The target was the Excinuclease ABC C subunit domain protein from the Bacteroidota/Chlorobiota group.

Target sequence: MDNPIPYFLYILKSEVADRYYVGVSSNPQRRLEYHNGFEKGFTSRYRPWAIVFTRKYPSKAQALVAETTVKAWKSSKMIERLIAGEAVLL

Starting minibinder: SEMFDVMSLEDFKEAVRIWFAIYGGLLRSGVISEKEYMNYLDTTLKVMAESYEEYLKKEAKNQ

All structures and outcomes described here were computed, and none was measured.

The first mutant carried D11E in helix 1 of the binder, where the aspartate had rested against target K60 and formed a salt bridge with it. Placed in the starting design, the replacement shifted predicted binding unfavorably and was dropped. The mutant could not be positioned reliably on the target. Since glutamate keeps the charge, its extra length was the likely problem.

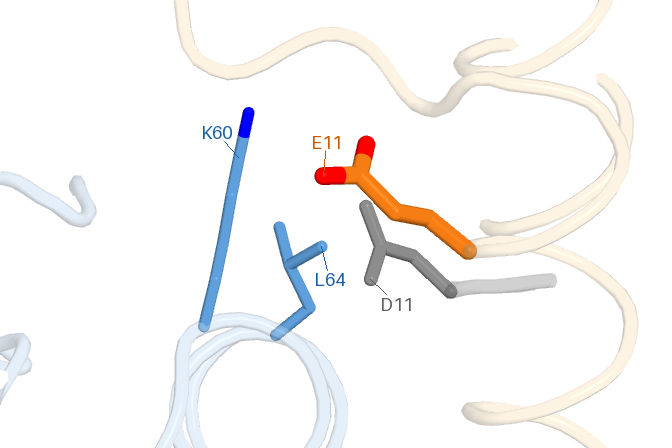
D11E is shown with target K60 and L64, with the old side chain in gray, the new one in orange and target residues in blue. Throughout, dashed lines are the polar contacts of just the one model drawn; the text follows the consensus of the predictions, so the two can differ.

E2P+F4E changed the binder's N-terminal loop, where E2 had only grazed target R30 and R31 and F4 had no lasting partner. The predicted effect on binding was favorable, and this mutant became the best design so far. In a shifted pose, P2 lay against target R31 and Y34, while E4 formed a salt bridge with R31 and hydrogen bonds to target S25 and the backbone of S26. Binder D5 also gained a salt bridge to R31, and D11 reached target L64. An acidic side chain probably suited this polar, positively charged patch better than phenylalanine, though neither replacement was tested alone.

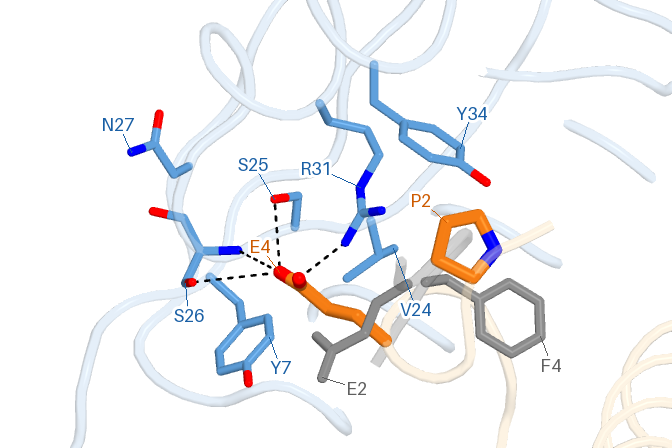
E2P+F4E is shown with target Y7, V24, S25, S26, N27, R31 and Y34.

D5I+V47D replaced the loop aspartate that paired with target R31 and a helix 2 valine that sat against target T68, K71 and A72. With these replacements, the modelled association seemed to deteriorate sharply, and both were discarded. No dependable pose emerged. Losing a salt bridge and pushing a charge into a packed site could each have contributed.

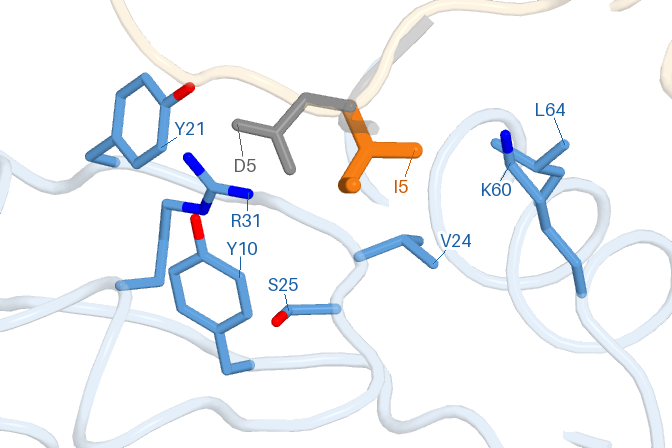
D5I is shown with the mutant laid onto the earlier pose, among target Y10, Y21, V24, S25, R31, K60 and L64.

D5Y+D11Y put tyrosines in place of two binder aspartates, which had formed salt bridges with target R31 and K60, respectively. Under this pair, predicted binding was far worse, and the aspartates stayed. The binder's placement was uncertain, plausibly because bulky neutral rings could not stand in for the charge pairs.

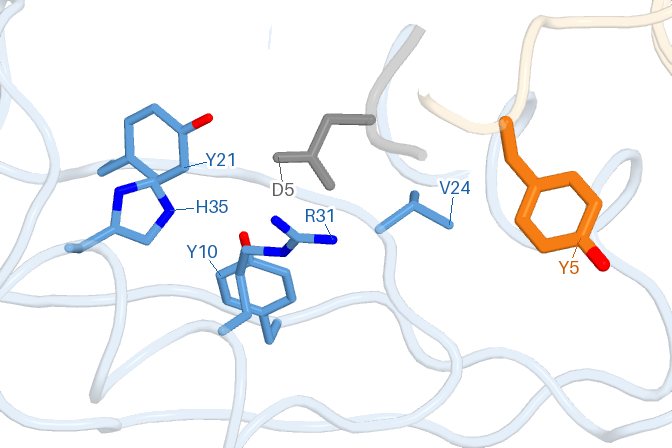
D5Y is shown with the mutant laid onto the earlier pose, among target Y10, Y21, V24, R31 and H35.

D11T changed only the helix 1 aspartate, which had paired with target K60 and touched L64. For this mutant, the computed strength of binding shrank greatly, and it was set aside. Threonine touched target K60 and A61 but made no salt bridge, and binder V47 lost contact with target A72. Together with D11E, this suggested that both charge and length mattered here.

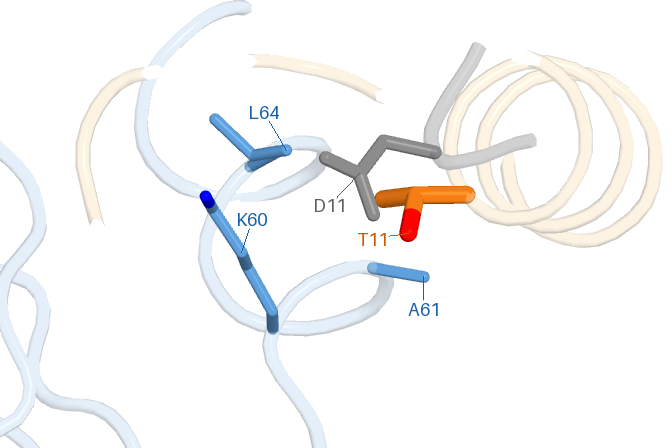
D11T is shown with target K60, A61 and L64.

Y23S shortened a helix 1 tyrosine that had only brushed target T69. Placed in the best design so far, it shifted predicted binding very unfavorably and was rejected. Serine made no lasting contact with the target. So light a lost contact did not explain so large an effect, although the ring may have supported the binder's own fold.

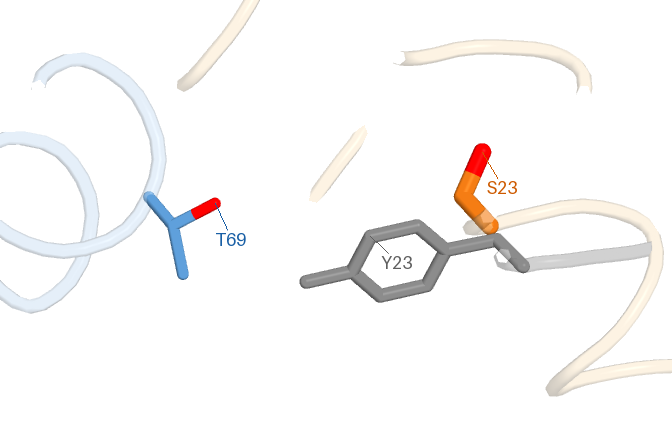
Y23S is shown with target T69.

T43F enlarged a helix 2 threonine in marginal contact with target A72. The predicted effect on binding was strongly unfavorable, so threonine was retained. The ring lay against target A72 and K74, and some contacts appeared elsewhere, but binder E4 lost its hold on target S25 and D11 left target L64. The added bulk may have disturbed the fit across the interface.

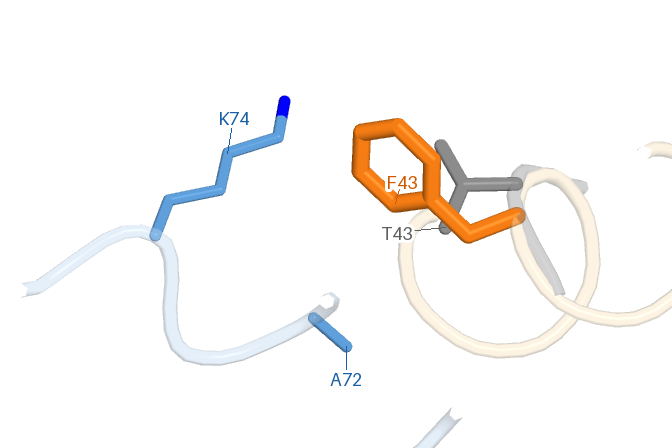
T43F is shown with the old binder laid onto the new pose, beside target A72 and K74.

D5W replaced the loop aspartate that formed a salt bridge with target R31. With it, the modelled association seemed to deteriorate, and the mutant was not kept. Tryptophan settled against target Y7, V24, S25 and K60, the pose moved, and binder E4 lost its hydrogen bond to S25. The new packing apparently did not repay the lost polar interactions.

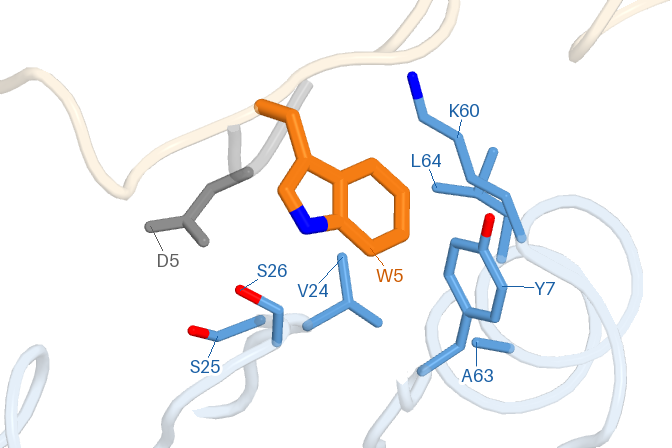
D5W is shown with target Y7, V24, S25, S26, K60, A63 and L64.

D5I+M7S changed the same aspartate along with a loop methionine that had leaned on target L64. Under these replacements, predicted binding was far worse, and neither went forward. No trustworthy pose was found. The loop had probably lost both a charged and a hydrophobic anchor, but their shares could not be separated.

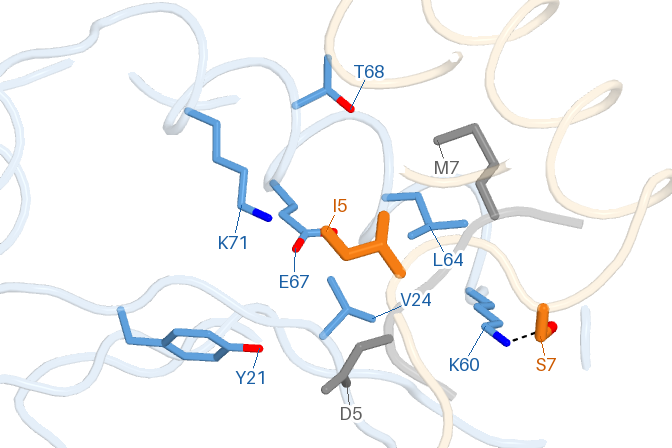
D5I+M7S is shown with target Y21, V24, K60, L64, E67, T68 and K71.

D5M+V6Y replaced the aspartate paired with target R31 and the neighboring valine, which had just reached target K60. The expected strength of binding shrank, and the pair was dropped. In an altered pose, methionine lay against target Y7, V24, S25 and K60, and binder Y6 made a backbone hydrogen bond to K60. As with D5W, the salt bridge and the contacts between binder E4 and target S25 disappeared, suggesting the same poor trade.

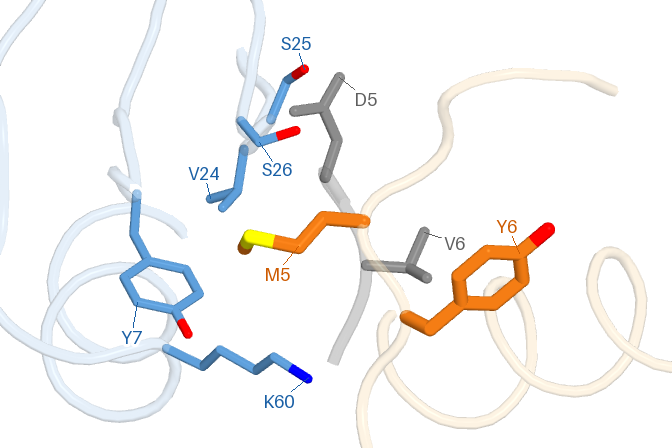
D5M+V6Y is shown with the old binder laid onto the new pose, beside target Y7, V24, S25, S26 and K60.

D5E lengthened the loop residue facing target R31 while preserving its charge. In the best design so far, it shifted predicted binding unfavorably, so aspartate remained. Glutamate rested on target S25 without the salt bridge, and binder E4 lost its own contacts with S25. Charge alone seemed insufficient without the shorter reach of aspartate.

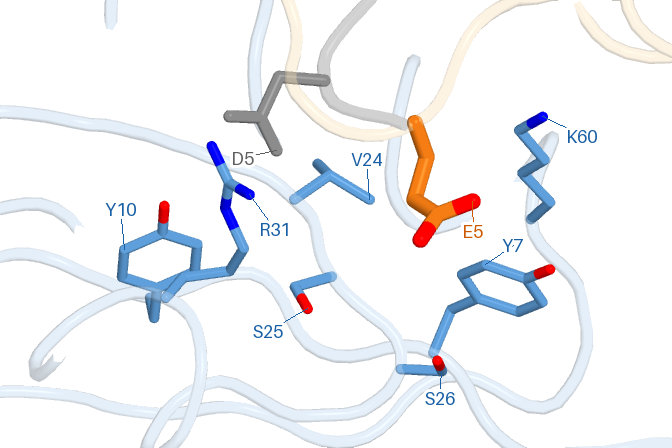
D5E is shown with target Y7, Y10, V24, S25, S26, R31 and K60.

T44F replaced a helix 2 threonine that had skimmed target T68 and A72. The predicted effect on binding was favorable, and the replacement joined E2P+F4E in the best design so far. Phenylalanine packed against T68 and the pose shifted. Binder D5 gained contact with target S25 and a hydrogen bond to the S26 backbone, and binder A15 met target A61, while E4 released S25 and D11 left target L64. The ring probably filled space that threonine had left loosely packed.

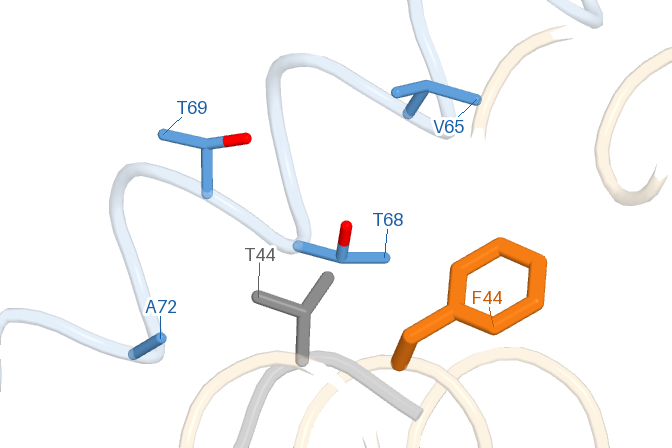
T44F is shown with target V65, T68, T69 and A72.

D11I replaced the helix 1 aspartate, which by then touched target K60 without a salt bridge. With isoleucine, the modelled association seemed to deteriorate, and D11 was kept. The new side chain touched target K60 and A61. Binder E4 regained its hydrogen bond to target S25, but D5 lost its contacts with S25 and the S26 backbone. A short acidic residue near the lysine may have helped even without direct pairing.

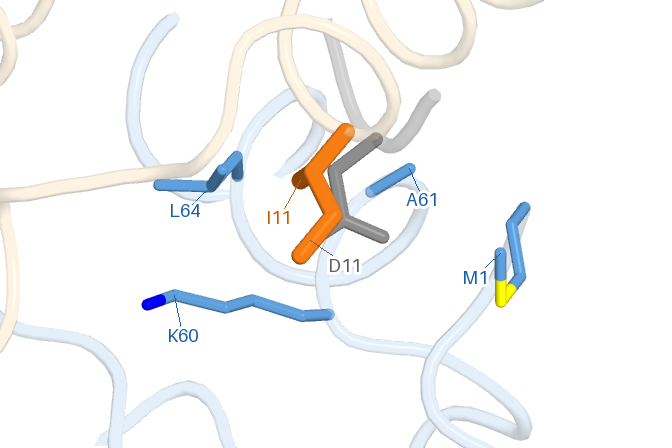
D11I is shown with target M1, K60, A61 and L64.

E54K reversed the charge of a helix 2 residue with no stable contact to the target. Under it, predicted binding was essentially unaffected, and it was not adopted. Lysine found no partner either, presumably because the position lay away from the interface.

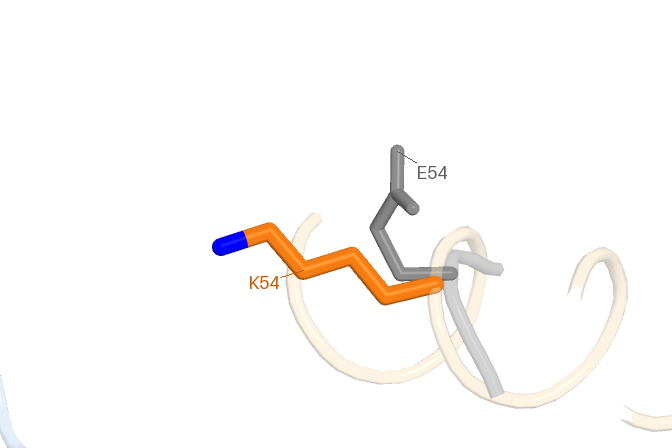
E54K is shown, with no target residue near enough to draw.

G25S added a small side chain at a helix 1 position that had not engaged the target. The computed strength of binding persisted at about the same level, and glycine stayed. The binder's new serine also remained out of contact, which likely explained the tolerance.

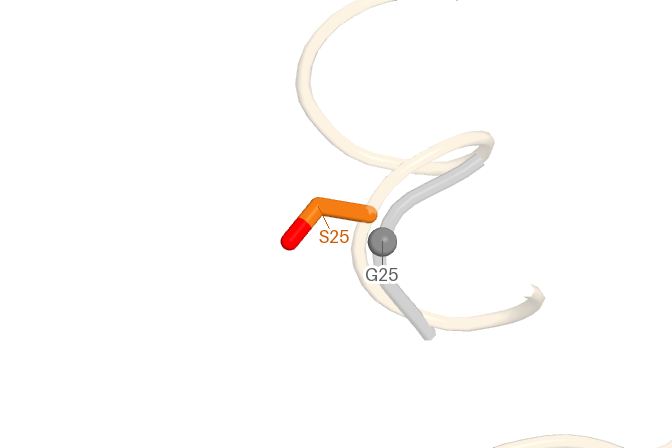
G25S is shown, with no target residue close enough to appear.

F12L changed a helix 1 phenylalanine that had no consistent contact with the target. Placed in the best design so far, it shifted predicted binding favorably and was carried forward. Leucine lightly touched target L64, and binder D5 gained a further hydrogen bond to target S26. These small changes did not fully explain the result, but the smaller side chain may have let the helix and loop settle better.

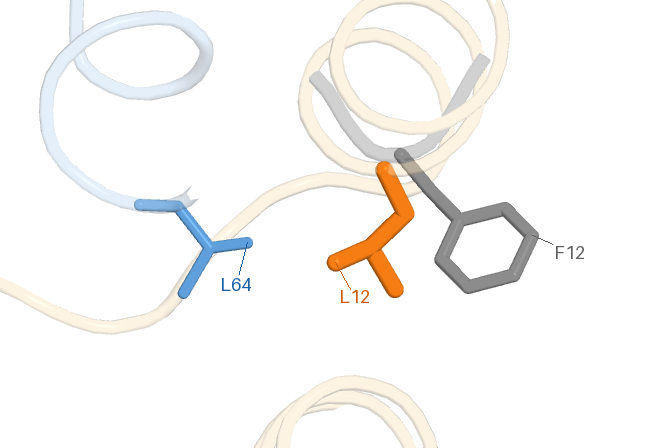
F12L is shown with target L64.

E4D shortened the loop glutamate, which at this stage formed a salt bridge with target R30 and a backbone hydrogen bond with target K60. The predicted effect on binding was about neutral, and glutamate was retained. Aspartate made both interactions too, suggesting that this position accepted either length of acid.

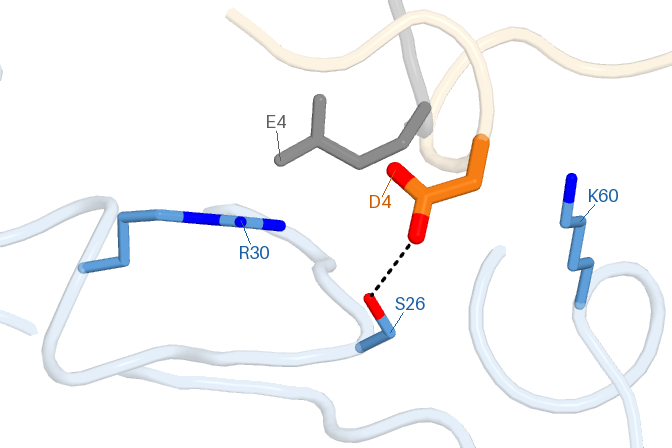
E4D is shown with target S26, R30 and K60.

The best design overall carried E2P+F4E+F12L+T44F. It was predicted to bind far better than the starting design, and its interface was modelled with confidence.

Final sequence: SPMEDVMSLEDLKEAVRIWFAIYGGLLRSGVISEKEYMNYLDTFLKVMAESYEEYLKKEAKNQ

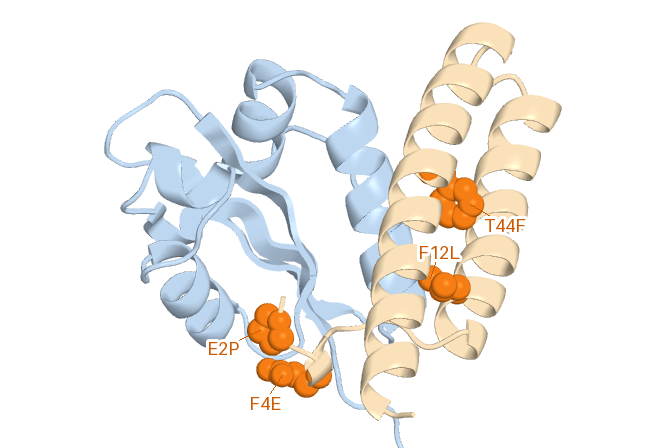
The whole final complex is shown with the target in pale blue, the binder in pale orange and the side chains of E2P+F4E+F12L+T44F as orange spheres.

Taken together, the predictions favored an acidic N-terminal loop against target S25, S26, R30 and R31. Binder position 4 took either acid, alongside proline at position 2, whereas position 5 did best with aspartate. Aspartate was also preferred at position 11, beside target K60.

Along the target helix, the favored design relied largely on nonpolar packing, with binder M7, A15, I18 and W19 covering target A61, L64 and V65, and binder F44 and V47 on target T68. Binder Y23, Y40 and T43 added hydrogen bonds to target T69, W73 and K74, respectively. Several of these positions were never varied, but single replacements supported phenylalanine at 44, leucine at 12, tyrosine at 23 and threonine at 43.

The predictions argued against lengthening or neutralizing D5 or D11, trimming Y23 to serine, or placing a bulky ring at position 43, even where new contacts appeared. Polar replacements of M7 and V47 also looked unpromising, although they were tried only together with D5I.